Side-chain preferences of an antibody Fv designed against a Klausavirus helix-turn-helix protein

The target is a helix-turn-helix DNA binding domain protein from Klausavirus, and the sequence used here may represent a single domain of it. The site is a mostly helical surface, bordered by loops, on which charged and nonpolar side chains lie close together.

Target sequence: MPKKPVRLIDYNQIARMLKVEVKTVRAWKMRGLMPVPDFEISHSPGWRESTIEPFITHVQRTGKPGGFAKRVA

Starting antibody Fv: VH: EVQLVQSGAEVKKPGESLKISCKGSGYTFTDSWIGWVRQMPGKGLEWMGMIDPDDSLIYYSEKFKVQVTISADKSISTAYLQWSSLKASDTAMYYCARRRRRGPIAFDYWGQGTLVTVSS VL: DIVMTQTPLSLSVTPGQPASISCRSSQSLLLYDGVNVLHWYLQKPGQSPQLLIYEASNRFSGVPDRFSGSGSGTDFTLKISRVEAEDVGVYYCMQTFKRTATFGQGTKVEIK

Structure prediction before any mutation:
């Protein structure tokens, strides 16, 4: 059966979803406020949808990245 | 007061195209998502997808992404659901509902529904 | 997609008696700050769905206090302490934890 490629969410997509600038999302990542990326090539992190969606939902509800606690799987 | 007003009932034949509408008022239209929900006769609710009217970012249910097109025209506070070629199995009630961009992530206000009947 | 499973699918209740509806999700709907992104709707006969409970336990504006929601993670319950004739309809749970939302199958509530 053909295998569907893994789709990753990057900084640009997160910024669009949350209506913030990309530099803001980068700053959140650098401050440790975001989930650990599933993949990273150089300084280009990528998240699976399942990894980033709780963070997106959190920011949509609260308007801020703070207060999001990374869960240990 | 928040209102979503949908276009009127439609009676169509298989193969015809159709575009139904959902007009929002009483709030800033671009501050909320608009979702579409199907209810086949005698059946439950099925989420079809939603659109951010501000930049037309769309999320489809996997089941519906090749069957319908969701769009919006923010200049007239209106979202659309359309088919290029209707089938009899598209006979259903269709609702729009809004979800705020900030605050509780729930579809809180719903349109009155648009009945689409597709028959020979 | 997250699968939402309701039980029972149909419920016949004597007026003034309590009713309880269960909703289970195929994965946790709990955010790290303790909020469960699970909502309850009522669709009365011939009407659009209306929001009853949002985020598992919060009553929406205008909803009578005989409606209450509870649960966390994957198991949720809607309770009606004393069912009235106006409560007849189909109750749905819905998750918006993911951007691709899903409904439960619905629970039809009737009065005996």
């Amino acid at each position: 059966m053909p295998k569907k490629p893994v789709r990753l969410i990057d900084y640009n997509q997160i910024a669009r979803m949350l209506k913030v600038e990309v530099k803001t999302v980068r700053a959140w990542k650098m401050r440790g406020l975001m989930p650990v990326p599933d993949f990273e090539i150089s300084h280009s992190p990528g998240w699976r949808e399942s990894t980033i969606e709780p963070f997106i939902t959190h920011v949509q509800r609260t308007g801020k990245p703070g207060g999001f606690a990374k869960r240990v799987a | 007061e928040v209102q979503l007003v949908q276009s009127g009932a439609e009676v169509k034949k298989p193969g015809e195209s159709l575009k139904i509408s959902c007009k929002g008022s009483g709030y800033t239209f671009t501050d909320s998502w608009i979702g579409w929900v199907r209810q086949m006769p005698g059946k439950g609710l099925e989420w079809m997808g939603m659109i951010d009217p501000d930049d037309s970012l769309i999320y489809y249910s996997e089941k519906f992404k090749v069957q319908v097109t969701i769009s919006a025209d923010k200049s007239i506070s209106t979202a659309y659901l359309q088919w290029s070629s209707l089938k009899a199995s598209d006979t259903a009630m269709y609702y729009c509902a809004r979800r705020r961009r900030r605050g509780p992530i729930a579809f809180d206000y719903w349109g009155q529904g648009t009945l689409v009947t597709v028959s020979s | 997609d997250i699968v939402m499973t309701q039980t029972p699918l149909s419920l016949s209740v004597t007026p003034g008696q309590p009713a309880s509806i269960s909703c289970r999700s195929s994965q946790s709907l709990l955010l790290y700050d303790g909020v469960n992104v699970l909502h309850w709707y009522l669709q009365k006969p011939g009407q659009s769905p209306q929001l009853l409970i949002y985020e598992a336990s919060n009553r929406f504006s205008g909803v009578p206090d005989r409606f209450s929601g509870s649960g966390s993670g994957t198991d949720f319950t809607l309770k009606i302490s004393r069912v009235e004739a106006e409560d007849v309809g189909v109750y749905y749970c819905m998750q918006t934890f993911k951007r691709t939302a899903t409904f439960g199958q619905g629970t039809k509530v009737e009065i005996k």

Every structure and binding outcome described here comes from computation, and none has been measured. Residues are numbered sequentially along each chain. Antibody residues carry the prefix VH or VL, and residues without a prefix belong to the target. Each candidate is made from, and compared with, the best design so far, called the incumbent.

In the starting model, aspartates of CDR-H2 form salt bridges with the target's R16 and K19, while CDR-H3 lies against T57, Q60 and R61. VL D33 and VL E55 pair with R61, and CDR-L3 meets the helix around E53 and P54.

The first candidate combines VL Y32P with VL R99L and is a better predicted binder than the starting design. In CDR-L1, the tyrosine rests against F68, A69 and R71, of which proline keeps only F68. In CDR-L3, the arginine touches M17 and forms salt bridges with E49 and E53, whereas leucine settles against I56. A nonpolar contact may be worth more here than ion pairs, which must repay the cost of stripping water from their charges, but this comparison cannot separate the edits. Both are carried forward.

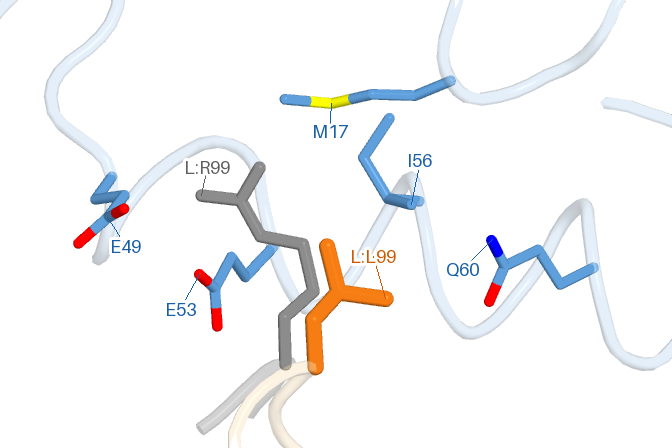
VL R99L, with the old side chain in gray, the new one in orange, and target residues M17, E49, E53, I56 and Q60 in blue. These views use one predicted model apiece and draw its polar contacts as dashes; some don't hold up in repeat predictions, and the text doesn't count them.

With VH R101T, in CDR-H3, predicted affinity rises sharply. The arginine lies against K19, bringing like charges together, while the small, neutral threonine only grazes Q60. Since it makes so little contact of its own, relief of repulsion is the likeliest explanation. The interface also adjusts elsewhere: VH W33 meets Q60, VL L31 moves from T57 to H58, and VL L99 gains a backbone hydrogen bond to E53. This candidate becomes the incumbent.

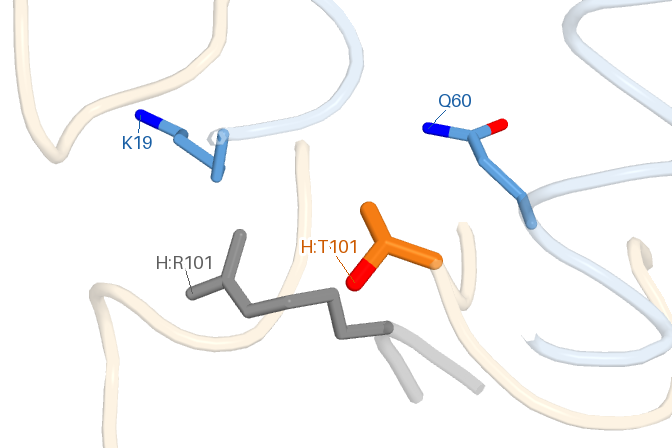
VH R101T, shown with target residues K19 and Q60.

The CDR-L1 edit VL L31D is predicted to improve binding. Leucine simply leans on H58. Aspartate, of similar size, preserves that contact while adding a hydrogen bond to H58 and a salt bridge with R61, so a carboxylate appears to suit this polar, basic patch. Nearby, VL P32 reaches G67 and VL V37 reaches R61, and the backbone hydrogen bond of VH G103 shifts from R61 to Q60. The edit is kept.

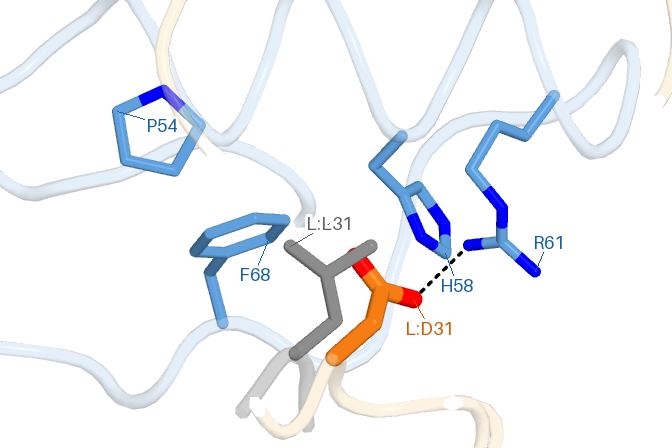
VL L31D among target residues P54, H58, R61 and F68.

In the same loop, VL D33Y makes the modelled interaction much weaker. The aspartate's salt bridge with R61 gives way to an aromatic ring spread across P54, F55, H58, G67 and F68. At the same time, VL D31 loses its hydrogen bond and packing with H58, and VL P32 leaves G67. The broader contact apparently cannot compensate for the lost charge pair and the disturbed neighbours. The incumbent retains VL D33.

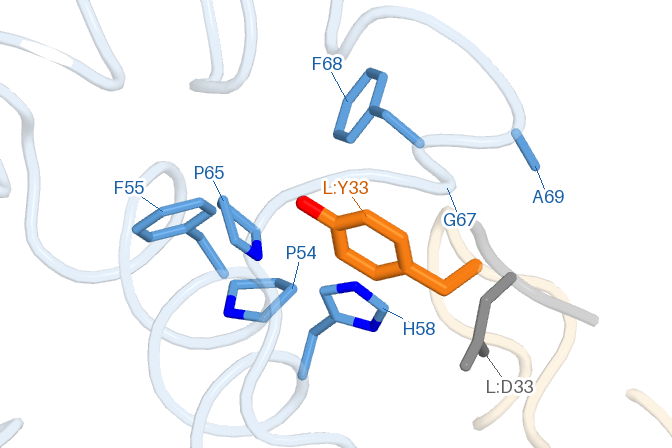
VL D33Y, with the old binder laid onto the new pose, near target residues including P54, F55, H58, G67 and F68.

VH I105L leaves predicted binding about the same. Both isomers fit against T57, Q60 and R61 from CDR-H3, and the only addition is a contact between VL L99 and T57. The position seems indifferent to where this aliphatic side chain branches, and the incumbent stands.

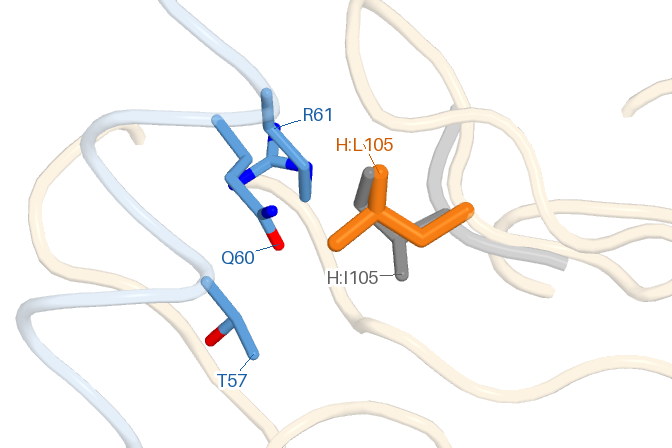
VH I105L beside target residues T57, Q60 and R61.

The next candidate pairs VH D55L with VL L99K and is a far poorer predicted binder. It cannot be placed reliably on the target, so only the contacts of the replaced residues can be described. VH D55 forms salt bridges with R16 and K19 and a backbone hydrogen bond to R16, and VL L99 sits against E53 and I56. Removing the charge from the former or adding one to the latter could each be damaging. Neither edit is kept.

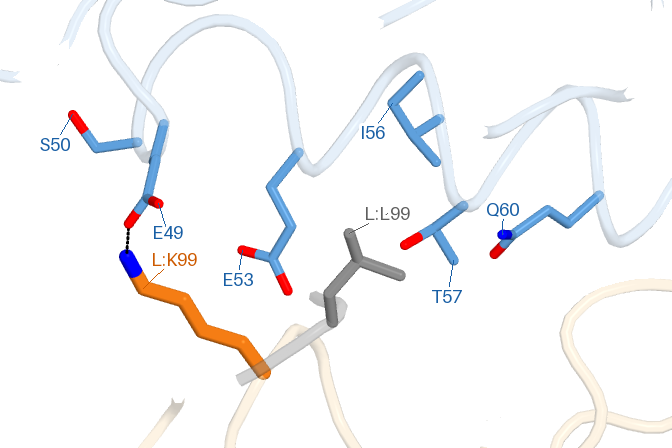
VL L99K, shown with target residues E49, S50, E53, I56, T57 and Q60.

Predicted affinity is essentially unchanged by VL F97Y. Tyrosine, like phenylalanine, covers P54 and makes a backbone hydrogen bond to T57. The added hydroxyl finds no new partner, and phenylalanine remains at this CDR-L3 position.

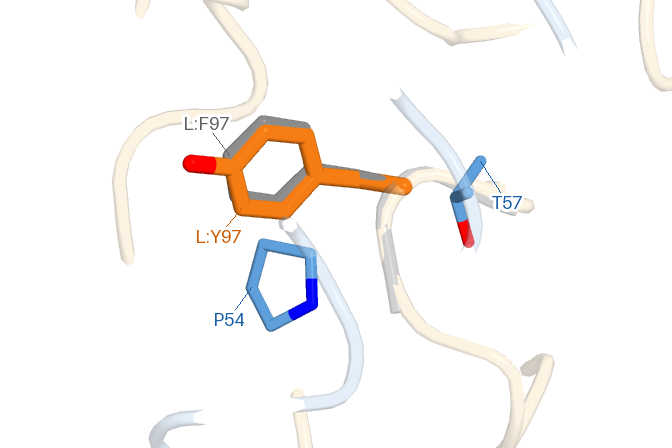
VL F97Y next to target residues P54 and T57.

VH Y59L, in CDR-H2, has little effect on predicted binding. The tyrosine lies against M17, which the shorter leucine scarcely reaches. Small rearrangements follow, with VH D55 closer against R16, VH T101 against K19 and VL D31 against R61, while VH I105 leaves Q60. Either the tyrosine's contact matters little or these shifts offset its loss. The edit is not adopted.

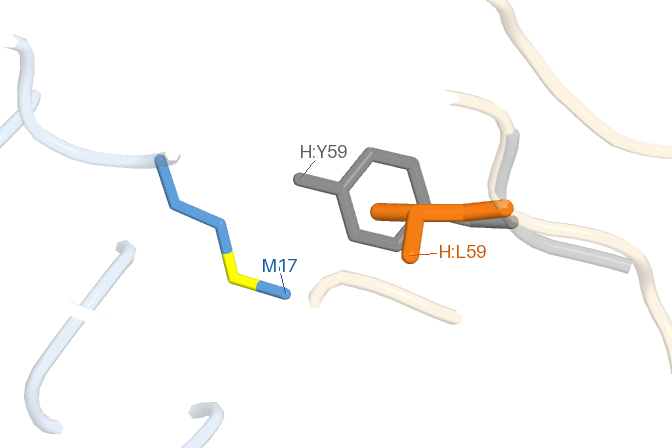
VH Y59L and target residue M17.

When VL L99R restores the starting arginine, the modelled interface deteriorates markedly. The salt bridges with E49 and E53 return, as does the contact with M17, and the backbone hydrogen bond to E53 survives. However, the contact with I56 disappears, and VH Y59, VH I105 and VL K98 lose touch with M17, Q60 and P54, respectively. This single edit shows that leucine is preferred in its own right, probably because a compact nonpolar group fits against I56 without unsettling its neighbours. Acidic target residues nearby are thus not sufficient reason to choose a basic side chain. Leucine stays.

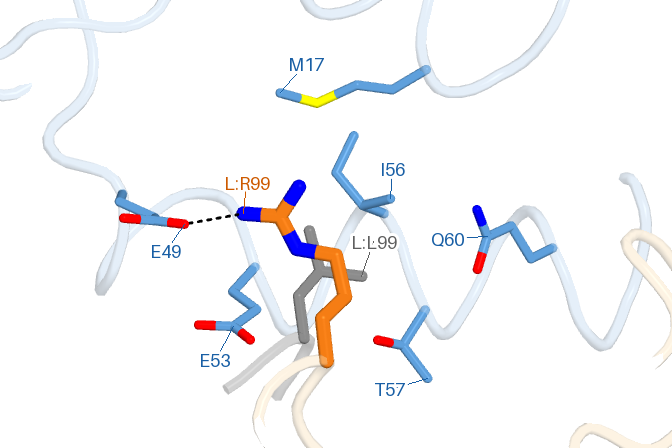
VL L99R among target residues M17, E49, E53, I56, T57 and Q60.

The candidate bearing VH L57Q is predicted to bind about as well as the incumbent. Leucine at this CDR-H2 position touches R16 and M17. Glutamine gives up M17 but stays against R16 and hydrogen bonds to it. The exchange of a nonpolar contact for a polar one appears even, and the incumbent is unchanged.

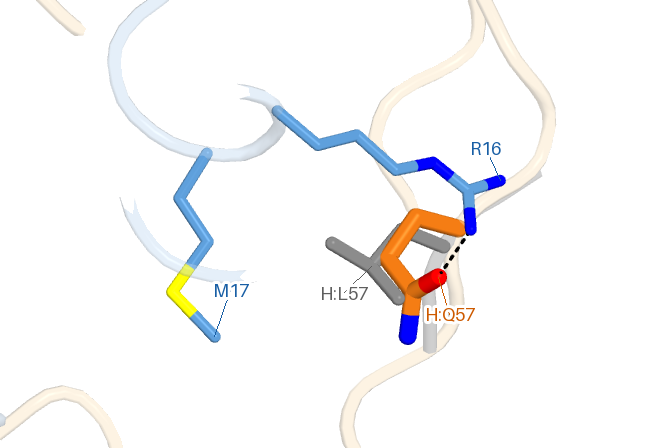
VH L57Q beside target residues R16 and M17.

With VL T96N, in CDR-L3, the modelled interaction gets stronger. Threonine and asparagine both make only marginal contact with T57, so direct contacts do not explain the gain. Elsewhere, VL D31 draws against R61 and VL D33 against T62, while VH I105 loses Q60. An indirect effect on the seating of the light-chain loops is possible but unproven. The edit joins the incumbent.

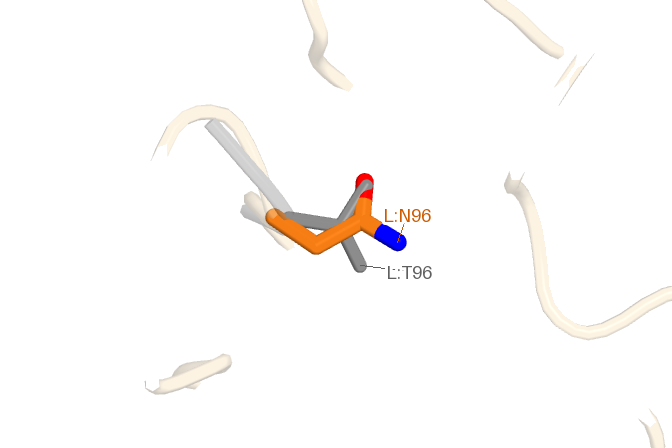
VL T96N, with no target residue close enough to be drawn.

VH R102Q makes no appreciable difference to predicted affinity. In the incumbent this CDR-H3 arginine merely brushes Q60, and glutamine does the same. Unlike the arginine formerly at VH 101, it has no close like charge on the target, which may be why neutralizing it brings no benefit. Arginine is retained.

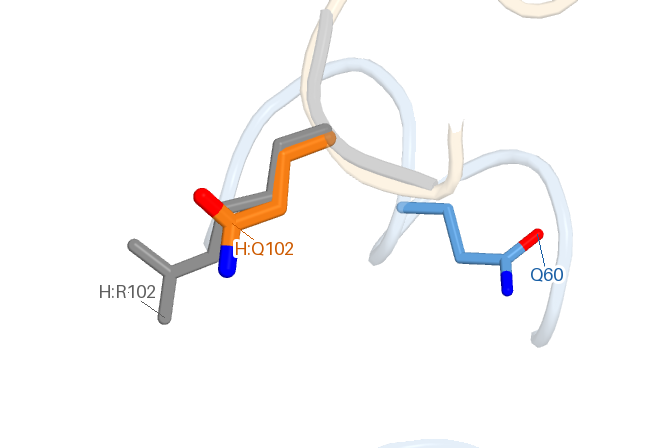
VH R102Q and target residue Q60.

The edit VH D55W is predicted to impair binding. Tryptophan rests against R16 but forfeits the aspartate's salt bridges with R16 and K19 and its backbone hydrogen bond. The losses extend further, as VH L57 leaves M17, VL L99 leaves I56, and VL T100 loses its backbone hydrogen bond to E53. This basic patch seems to need a complementary charge more than a large surface, a reading consistent with the earlier candidate containing VH D55L. The aspartate remains.

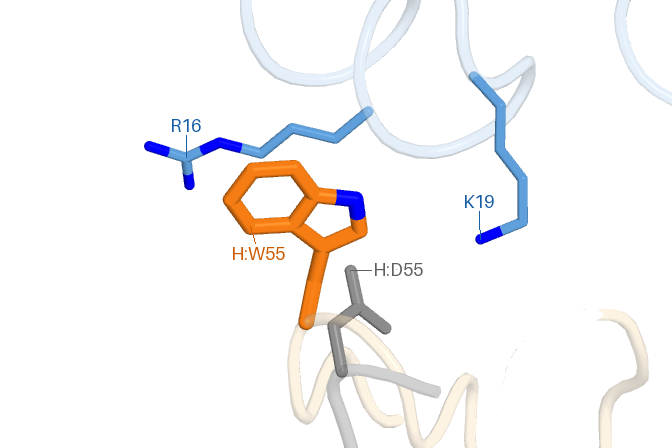
VH D55W next to target residues R16 and K19.

When VH I105L is combined with VL L99N, predicted affinity falls steeply, and the model yields no trustworthy arrangement of the complex. In the incumbent, VH I105 contacts T57 and R61, and VL L99 lies against E53, I56 and T57. Because VH I105L alone is neutral in an earlier incumbent, suspicion falls on the short, polar asparagine, an unlikely substitute for leucine against I56. A joint effect cannot be excluded, and both edits are discarded.

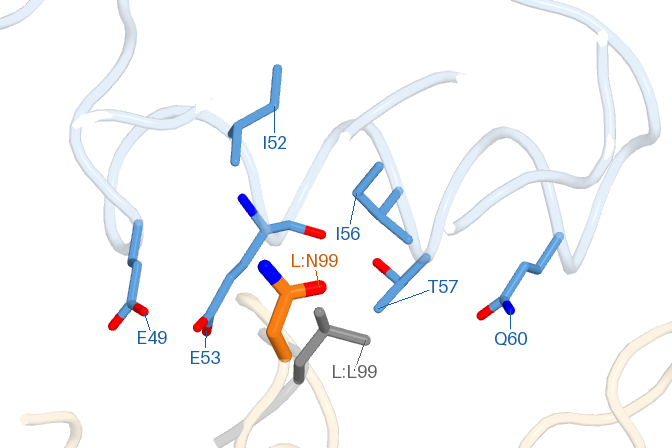
VL L99N, with the variant laid onto the earlier design's pose, near target residues E49, I52, E53, I56, T57 and Q60.

Together, VL D31L and VL L99R give a much poorer predicted binder. Both restore starting residues. Leucine at VL 31 touches P54 and T57 in place of the hydrogen bond to H58 and the salt bridge with R61. Arginine at VL 99 again pairs with E49 and E53 while abandoning I56 and T57. Across the interface, VH D55 loses its salt bridge with K19, and VH W33 and VH I105 lose Q60 and T57, respectively. The result agrees with the single edits at these positions, although their shares of the loss are unknown. The incumbent stands.

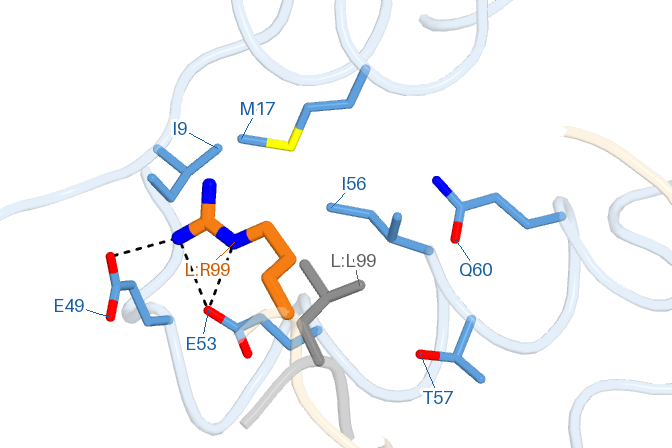
VL L99R, shown with target residues including M17, E49, E53, I56 and T57.

With VL F97L, the modelled interaction is about as strong as before. Leucine preserves both the contact with P54 and the backbone hydrogen bond to T57, suggesting that an aromatic ring is dispensable. VH K65 comes near the like-charged K4, VL D31 sits less closely against R61, and VL T100 loses its backbone hydrogen bond to E53, all without evident net cost. The edit is not carried forward.

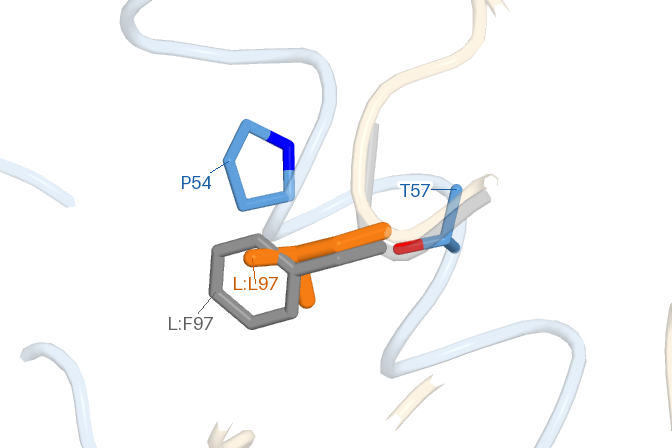
VL F97L beside target residues P54 and T57.

The best design overall is therefore the incumbent established by VL T96N, which carries VH R101T together with VL L31D, VL Y32P, VL T96N and VL R99L. It is a far better predicted binder than the starting Fv, and its interface is modelled with confidence.

Final design: VH: EVQLVQSGAEVKKPGESLKISCKGSGYTFTDSWIGWVRQMPGKGLEWMGMIDPDDSLIYYSEKFKVQVTISADKSISTAYLQWSSLKASDTAMYYCARRRTRGPIAFDYWGQGTLVTVSS VL: DIVMTQTPLSLSVTPGQPASISCRSSQSLLDPDGVNVLHWYLQKPGQSPQLLIYEASNRFSGVPDRFSGSGSGTDFTLKISRVEAEDVGVYYCMQNFKLTATFGQGTKVEIK

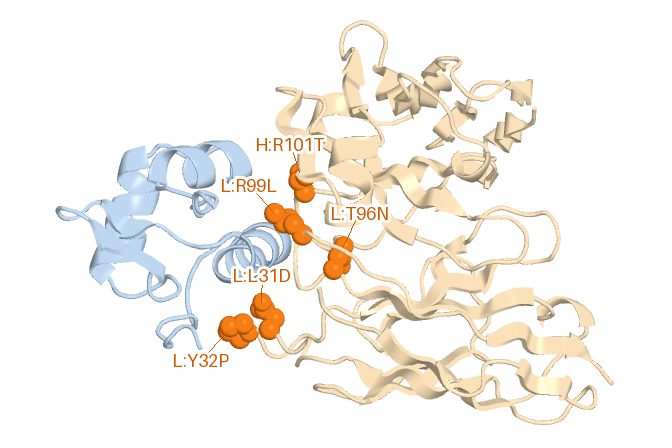
The whole final complex, with the target in pale blue, the binder in pale orange, and side chains that differ from the start as orange spheres.

Against this target, the predictions favor acidic side chains facing both basic patches. VH D52, VH D54 and VH D55 address the patch formed by R16 and K19, while VL D31, VL D33 and VL E55 surround R61, with VL D31 also hydrogen bonding to H58. Of these, the edits directly support VH D55, VL D31 and VL D33. The predictions also favor leucine at VL 99 against I56, a small neutral residue such as threonine at VH 101, and, for unclear reasons, asparagine at VL 96. Proline at VL 32 contacts G67 and F68, but its own contribution is never isolated.

The other contacts examined allow more latitude in the models. VH 105 accepts isoleucine or leucine, VL 97 phenylalanine, tyrosine or leucine, VH 57 leucine or glutamine, and VH 59 tyrosine or leucine. What the predictions disfavor is a positive charge at VH 101 beside K19, a nonpolar or aromatic residue in place of the aspartates at VH 55, VL 31 and VL 33, and arginine, or probably any strongly polar side chain, at VL 99.